# Side-chain changes in a minibinder for a staphylococcal GA module protein

The starting design is a 65-residue minibinder with three helices and a loop linking the second to the third. Its target is a GA module-containing protein from Staphylococcus aureus, and at the outset it has no reliably predicted way of sitting there.

Target sequence: GSKFINEDKPQKDAYQAAVQQAKDLINNTGNPTLDKSQVEQLTQEVKTAKDNLHGDQKLARHQQQAVTTVNALPNLNLAHQQALTDAIKAAPTRTQLAPHVHTATELDHALVTLKNSVDHVNVDIVEPT

Starting binder: MSSRRRLSPRERRQFAALRRAIAARDRAEMERVLRRLGFPPFVDPDDSVEEMVDIAQYYLRADAA

The predicted pose of the binder on its target:
């Protein structure tokens, strides 16, 4: 939602700024830096900004993948799908996505088993005594 | 339903394989074992081995309870 859009813009701006500072340092022929630690600090800032930006984008993309997976499961009812997709959309990290998908998949498989058991009771399990 | 259950022999083998894959820092094996356990990792090719290790260790800790 709008929260992810807002977080993306500041992190995108920070990444672009860090990259520009690095380019300015690399291309400065008039007053070149001789300070190794300054170069190392900019390198770390670019890496950190890139990692932050990629983390948000990866989470959003994987959340959508997880939502699509849960919504495609054929035996879940709408209440199950809504609860699990809400949990996926609320997950703060990628590591919290798989447990919800696992729960959904296990429930879907269990519903198949339950459905088969009901069908056997109603149709196929008639004892002759 | 039991809120706490013991691991099946199959699950024990898979978690042992996961521990070995972590020790070997074998990213592809960690992914394969996690998928067999039903926890497909949401990772990308540019994620580091260290990130994959962190994800795999999260599932070991979650299962140890």
């Amino acid at each position: 939602g709008s929260k992810f859009i807002n977080e993306d813009k500041p992190q995108k701006d920070a990444y672009q700024a860090a990259v520009q500072q690095a380019k300015d340092l690399i291309n400065n022929t008039g007053n070149p830096t001789l300070d190794k630690s300054q170069v190392e600090q900019l390198t770390q800032e670019v890496k950190t900004a890139k990692d932050n930006l990629h983390g948000d984008q990866k989470l959003a993309r994987h959340q959508q993948q997880a939502v699509t997976t849960v919504n495609a499961l054929p035996n879940l009812n709408l209440a199950h799908q809504q609860a699990l997709t809400d949990a996926i959309k609320a997950a703060p990290t990628r590591t919290q996505l798989a447990p919800h998908v696992h729960t959904a998949t296990e429930l879907d498989h269990a519903l198949v088993t339950l459905k088969n058991s009901v069908d056997h009771v109603n149709v196929d399990i008639v004892e002759p005594t | 339903m039991s809120s706490r259950r013991r691991l099946s022999p199959r699950e024990r083998r898979q978690f042992a394989a996961l521990r070995r894959a972590i020790a070997a820092r074998d990213r592809a094996e960690m992914e394969r074992v996690l998928r067999r356990l039903g926890f497909p990792p949401f990772v990308d090719p540019d994620d580091s081995v260290e990130e994959m290790v962190d994800i795999a260790q999260y599932y070991l800790r979650a299962d140890a309870a």

Every structure and outcome here is computed, and none is measured in the lab. Each step changes the reference, meaning the best design so far, and is compared with it.

## R6E

What verdict would you give R6E for binding the target? Neutral: predicted binding is flat. Reversing this charge in the binder's first helix leaves it without a dependable pose, so the starting design remains the reference.

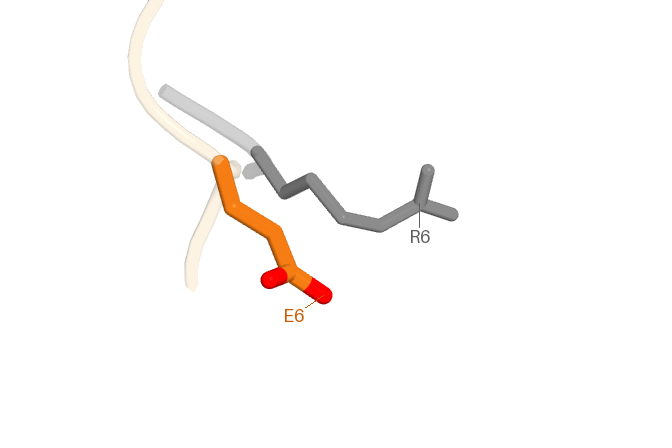
R6E, with the old binder laid onto the new pose and no target residue near enough to draw; close-ups show old side chains in gray, new ones in orange and target residues in blue. Here and below, any dashes link polar atoms that lie close in one sampled model; the discussion ignores those that don't recur across predictions.

## F39W+D44G

True or false: F39W+D44G strengthens binding. False; predicted binding gets weaker. The binder's loop gains a bulkier ring at 39 and loses an acid at 44. Neither version docks convincingly, so no contacts explain the drop, and the pair is set aside.

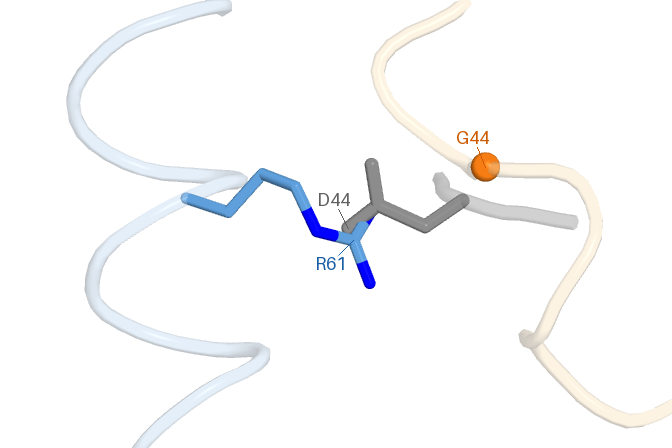
D44G near target Arg61, with the old binder laid onto the new pose.

## F39L+D44E

How does F39L+D44E alter the way the binder recognises the target? Predicted recognition improves, and this becomes the reference.

A defined pose now appears. The binder's Leu39 rests against target His102, while its Glu44 lies along target Lys58, forms a salt bridge with Arg61 and hydrogen-bonds to His62. Glutamate is one carbon longer than aspartate, which may bring its charge within reach of this basic patch, though the two changes share the credit.

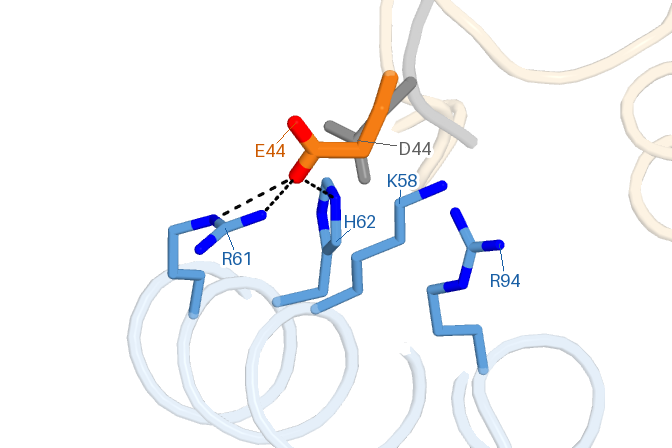
D44E among target Lys58, Arg61, His62 and Arg94.

## F42K

Is F42K favourable or unfavourable for binding? Strongly unfavourable in the prediction, so Phe42 stays.

In the reference, this loop residue nestles against target His62, Ala66, Leu97 and Val101, and its backbone hydrogen-bonds to Arg94. With lysine the pose becomes uncertain. A flexible, charged chain is probably a poor substitute for a flat ring on this largely nonpolar patch.

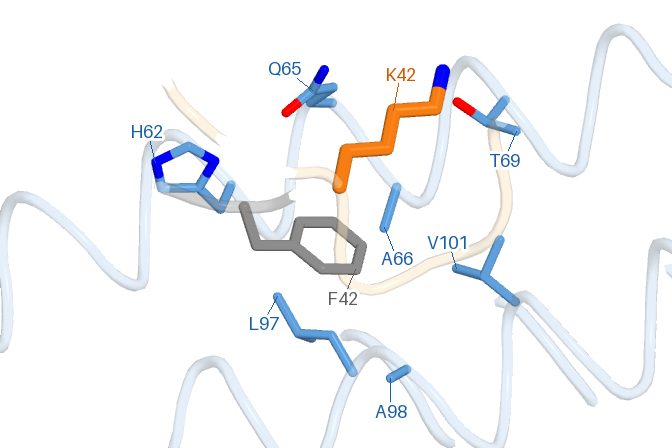
F42K laid onto the earlier pose, near target His62, Ala66, Leu97 and Val101.

## G38A+L39M+E51L

Is the interaction likely to be reinforced by G38A+L39M+E51L? No, it is predicted to be badly undermined, and the reference stands.

The binder's Gly38 has no lasting target contact, but Leu39 touches His102, and Glu51, in the third helix, pairs with Arg94. The variant has no settled pose. A stiffer loop, altered packing or a lost charge could each contribute.

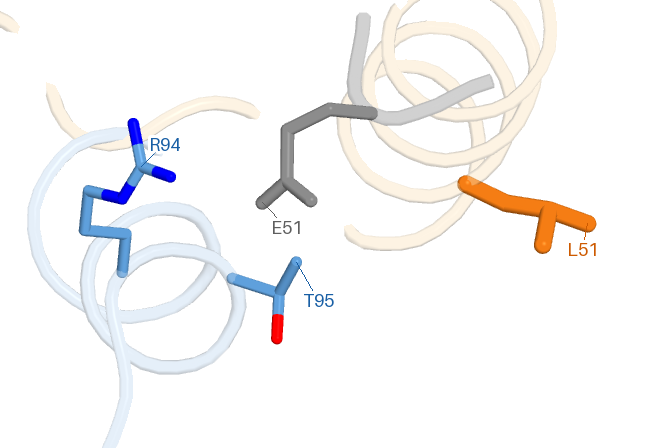
E51L laid onto the earlier pose, beside target Arg94 and Thr95.

## L37H+G38T+F42Q

What is the verdict on L37H+G38T+F42Q? Unfavourable: predicted binding falls sharply, and none of the changes is kept.

The binder's Leu37, ending the second helix, and Gly38 make no consistent contact with the target, whereas Phe42 covers the patch around Leu97. The pose is no longer reliable. Replacing that ring with a polar amide is the obvious suspect, though this step cannot separate it from the other changes.

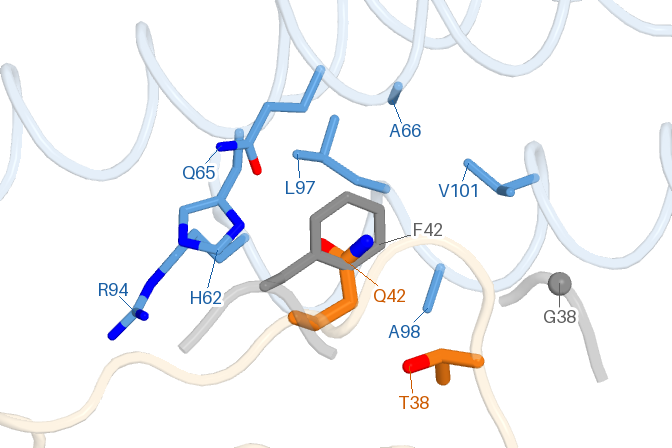
F42Q and G38T, with target residues including His62, Ala66, Leu97 and Val101.

## I55Y+A62F

True or false: I55Y+A62F strengthens binding. False; predicted binding is much weaker, and the reference is unchanged.

On the binder's third helix, Ile55 meets target Thr95 and Ala62 meets His102. With aromatic rings at both, the model finds no clear placement. These spots may already be too snug for larger side chains.

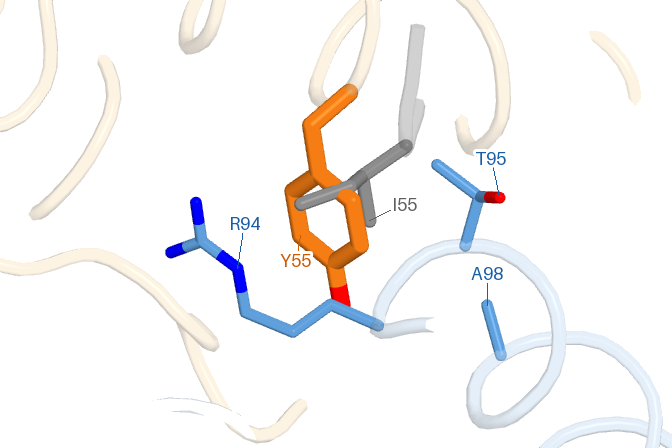
I55Y beside target Arg94, Thr95 and Ala98.

## E44D+D47V+Y59L

How does E44D+D47V+Y59L alter recognition? In the model it worsens greatly, so all three are discarded.

The binder's Glu44 engages target Arg61 and His62, Asp47 forms salt bridges with Lys58 and Arg94, and Tyr59 lies on Ala98 and His102. Shortening one acid, removing another and losing the ring leaves no defined pose, with no way to divide the blame.

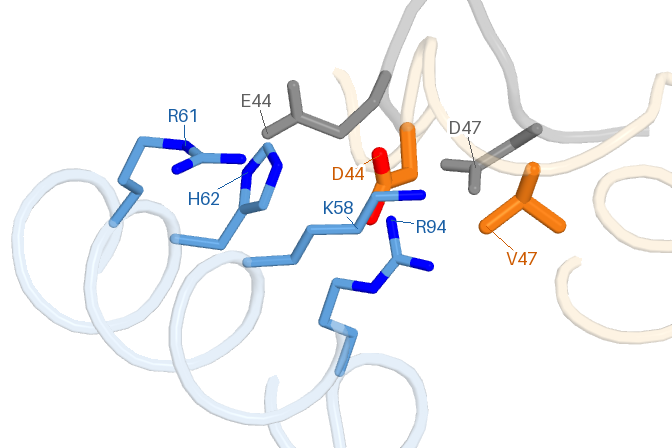
E44D and D47V laid onto the earlier pose, near target Lys58, Arg61, His62 and Arg94.

## L37M+E51Q+D54Y

Is L37M+E51Q+D54Y favourable or unfavourable? Neither; the prediction looks neutral, and the reference stays.

The binder's Met37, like the leucine before it, has no regular target contact. Gln51 gives up the salt bridge to target Arg94 but still leans on it, and Tyr54 settles against Thr95, which Asp54 only grazes. Either that salt bridge is dispensable or the new packing offsets its loss.

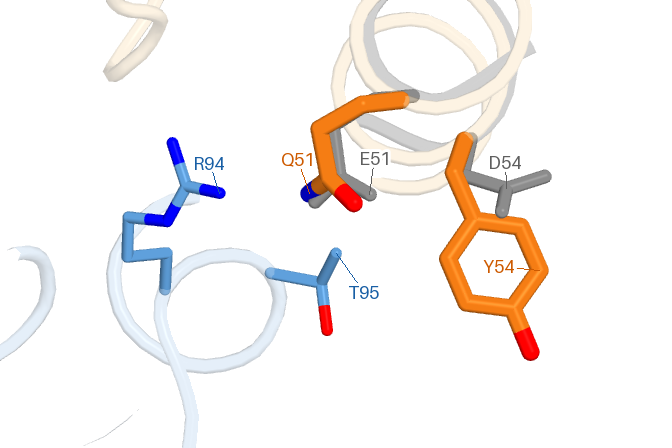
E51Q and D54Y beside target Arg94 and Thr95.

## L39Q+E44F+E51D

Is L39Q+E44F+E51D likely to reinforce the interaction? No, the model expects a severe loss, and the set is dropped.

The variant has no trustworthy pose. Glutamine puts a polar group where the binder's Leu39 meets target His102, phenylalanine cannot replace Glu44's salt bridge to Arg61, and aspartate shortens the acid facing Arg94. Any of these could matter.

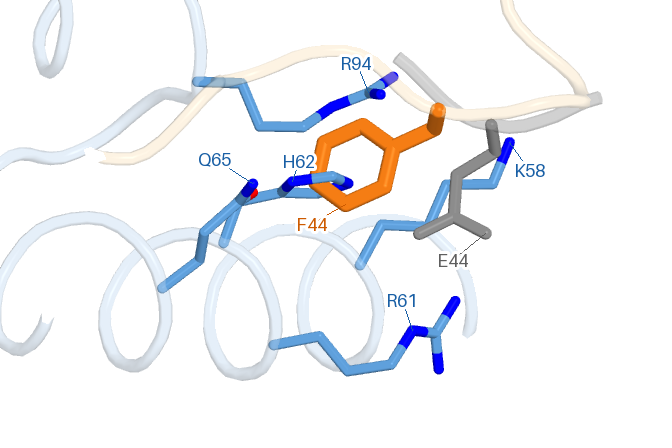
E44F laid onto the earlier pose, near target Lys58, Arg61 and His62.

## F42Q

What verdict does F42Q earn by itself? Unfavourable: predicted binding goes far down, and phenylalanine is retained.

This change alone is enough to unsettle the pose. Glutamine is uncharged, so lysine's charge is unlikely to be the whole problem at this position. Both could in principle keep the backbone hydrogen bond to target Arg94, which points to the ring's packing against His62, Ala66 and Leu97 as what counts.

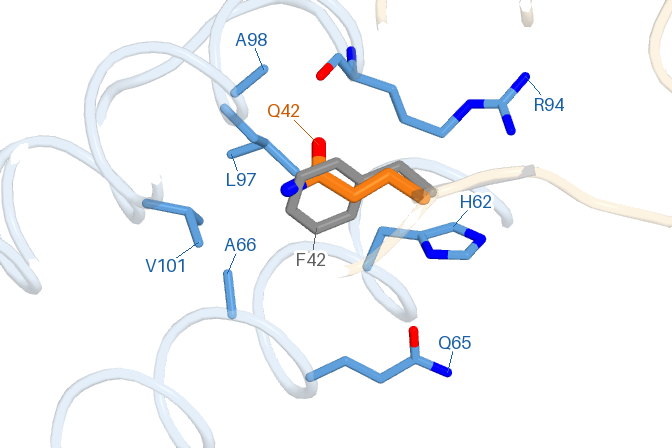
F42Q among target residues including His62, Ala66, Arg94 and Leu97.

## E11R

True or false: E11R strengthens binding. True; predicted binding improves greatly, making this the new reference.

Glu11, in the binder's first helix, only brushes target His109. Arg11 hydrogen-bonds to it and forms a salt bridge with Glu106. Swapping an acid for a long, positive side chain near a target acid plausibly anchors this helix. Elsewhere, the binder's Ala62 reaches Pro99 and Asp63 hydrogen-bonds to His102, while Phe42 slips off Val101.

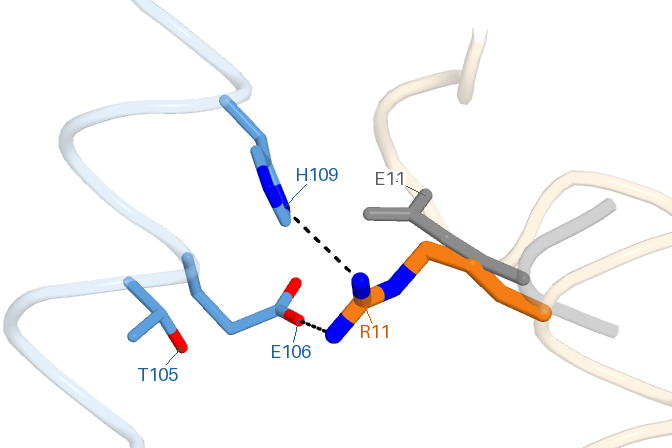
E11R beside target Thr105, Glu106 and His109.

## R6E+R11E

How does R6E+R11E alter recognition? Predicted recognition is far poorer, so the reference keeps both arginines.

Binder position 6 has no stable target contact with either side chain. Glu11 surrenders the bonds to target Glu106 and His109, and is left skimming the histidine. The binder's Arg5 picks up Glu106, but evidently does not compensate. Since R6E alone looks neutral in the starting design, position 11 is the likelier cause.

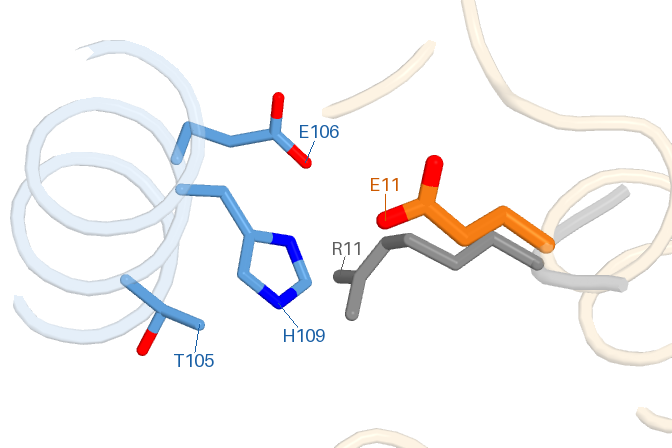
R11E beside target Thr105, Glu106 and His109.

## Y58A+D63H

Is Y58A+D63H favourable or unfavourable? The prediction is strongly unfavourable, and neither change goes forward.

The local contacts explain little. The binder's Ala58 still touches target Thr95, and His63 keeps the hydrogen bond to His102 while removing a negative charge close to Glu106. Farther away, however, Arg11 loses its salt bridge, Leu39 leaves His102 and Pro40 leaves Val101, although Phe42 gains Ala98. The pair may shift how the whole binder sits.

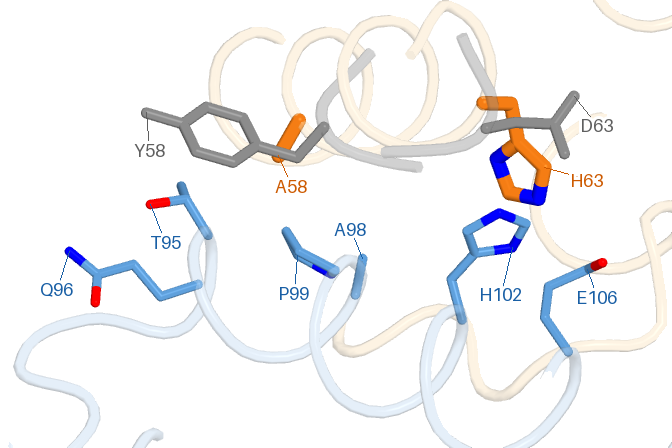
Y58A and D63H, with target residues including Thr95, Pro99, His102 and Glu106.

## R11I+E51A+Y59R

Is the interaction likely to be reinforced by R11I+E51A+Y59R? No, it is predicted to suffer heavily, and the reference holds.

Isoleucine and alanine cannot make the binder's salt bridges to target Glu106 and Arg94, and arginine brings a charge where Tyr59 covers Ala98 and His102. With several parts of the interface disturbed at once, no convincing pose remains.

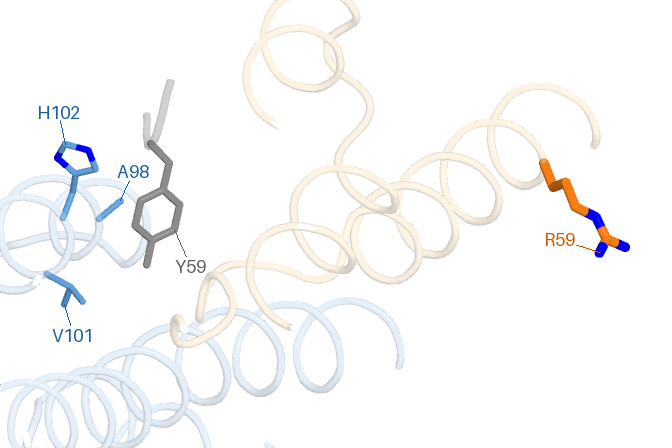
Y59R laid onto the earlier pose, near target Ala98, Val101 and His102.

## E44Q

What verdict would you give E44Q? Unfavourable: predicted binding drops steeply, so Glu44 stays.

Glutamine has nearly the same shape and can still hydrogen-bond, yet the binder loses its defined pose. This suggests that the negative charge matters, pairing with target Arg61 beside Lys58 and His62. The poorer showing of designs with aspartate here hints that length matters too.

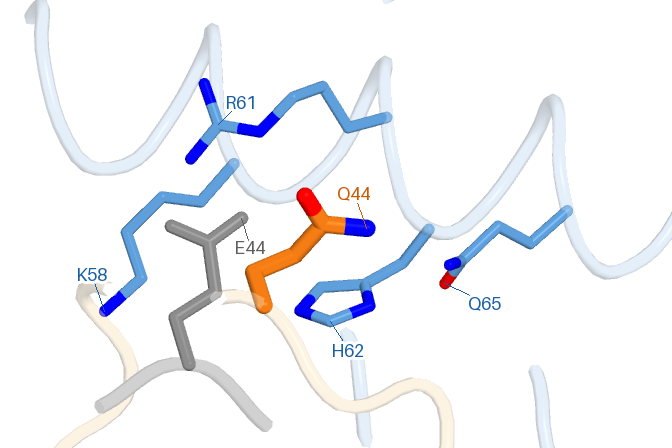
E44Q among target Lys58, Arg61, His62 and Gln65.

## R5N+R6E+L7F

True or false: R5N+R6E+L7F strengthens binding. True; predicted binding improves, and all three changes enter the reference.

The binder's Phe7 lies against target His109, where Leu7 has no sustained contact. Asn5 gives up arginine's faint touch on Thr113, and position 6 still has no regular partner. Arg11 adds a hydrogen bond to Thr105, while Leu39 leaves His102 and Pro40 leaves Val101. The new ring against histidine is an appealing explanation, but it is never tested alone.

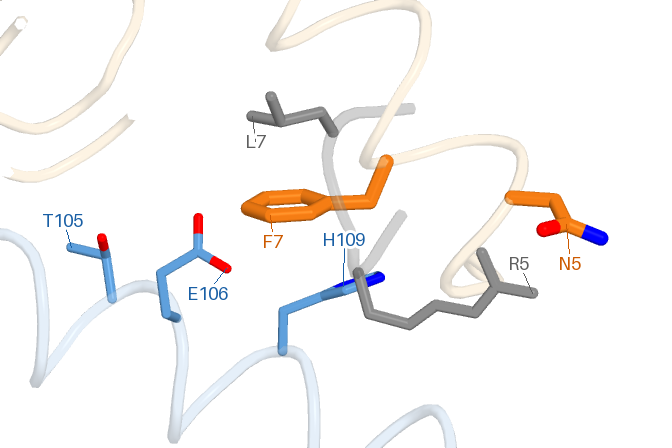
R5N and L7F with target Thr105, Glu106 and His109, the old binder laid onto the new pose.

## L39K

How does L39K alter recognition? Modelled recognition worsens considerably, and leucine is kept.

In this reference the binder's Leu39 sits on target Val101, whereas Lys39 merely grazes His102. Pro40 and Phe42 move onto Val101, but Pro40 loses Thr69, Phe7 loses His109 and Arg11 loses its hydrogen bond to Thr105. A charged side chain seems ill suited to this nonpolar contact, with effects reaching the first helix.

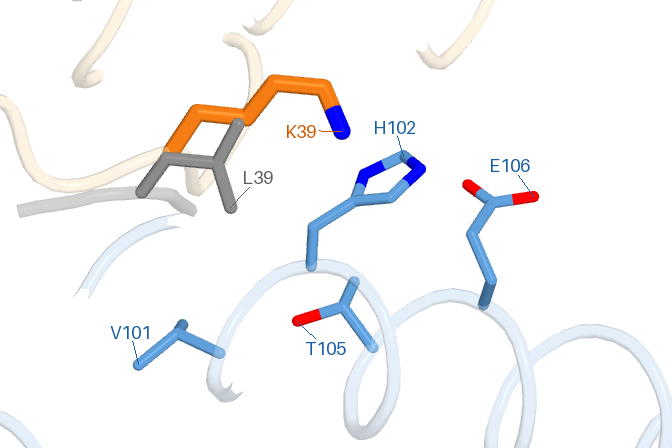
L39K near target Val101, His102, Thr105 and Glu106.

## F7E+L39A+Y59W

Is F7E+L39A+Y59W favourable or unfavourable? Strongly unfavourable by prediction, so the reference is unchanged.

An acid replaces the binder's ring on target His109, alanine shrinks the side chain on Val101, and tryptophan enlarges the one on Ala98 and His102. The pose becomes doubtful, and no single change can be held responsible.

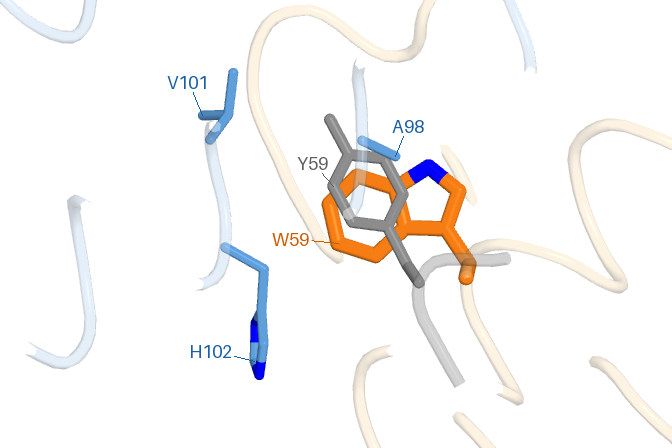
Y59W beside target Ala98, Val101 and His102.

## The resulting design

The best design overall carries R5N+R6E+L7F+E11R+F39L+D44E. It has a well-defined modelled interface and is predicted to bind far better than the start.

Final binder: MSSRNEFSPRRRRQFAALRRAIAARDRAEMERVLRRLGLPPFVEPDDSVEEMVDIAQYYLRADAA

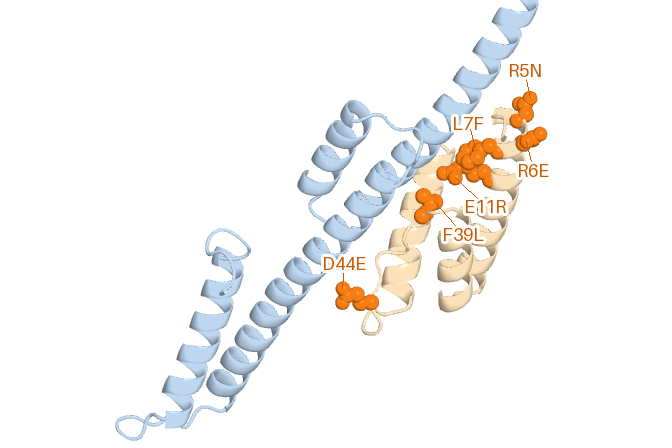
The final complex, with the target in pale blue, the binder in pale orange and side chains that differ from the start as orange spheres.

## What this target wants from a binder

The predictions favour a loop that combines nonpolar packing with negative charge. The binder's Phe42 covers target His62, Ala66 and Leu97, with Leu39 on Val101 and Pro40 on Gln65 and Thr69. Glu44 pairs with target Arg61, while the binder's Asp46 and Asp47 meet Lys58, and Asp47 also reaches Arg94.

On the first helix, they favour a long, positive side chain at 11, with arginine reaching target Glu106 and Thr105. An aromatic ring at 7 against His109 also appears helpful, on less direct evidence.

On the third helix, they favour keeping the existing fit: the binder's Ile55 and Tyr58 on target Thr95, Tyr59 on Ala98 and His102, a small Ala62 by Pro99, and Asp63 bonded to His102. Glu51 pairs with Arg94, though glutamine is tolerated alongside other changes. Support along this helix comes only from combined changes.

The clearest things to avoid, according to the predictions, are a polar or charged residue at 42, lysine at 39, a neutral amide at 44 and an acid at 11.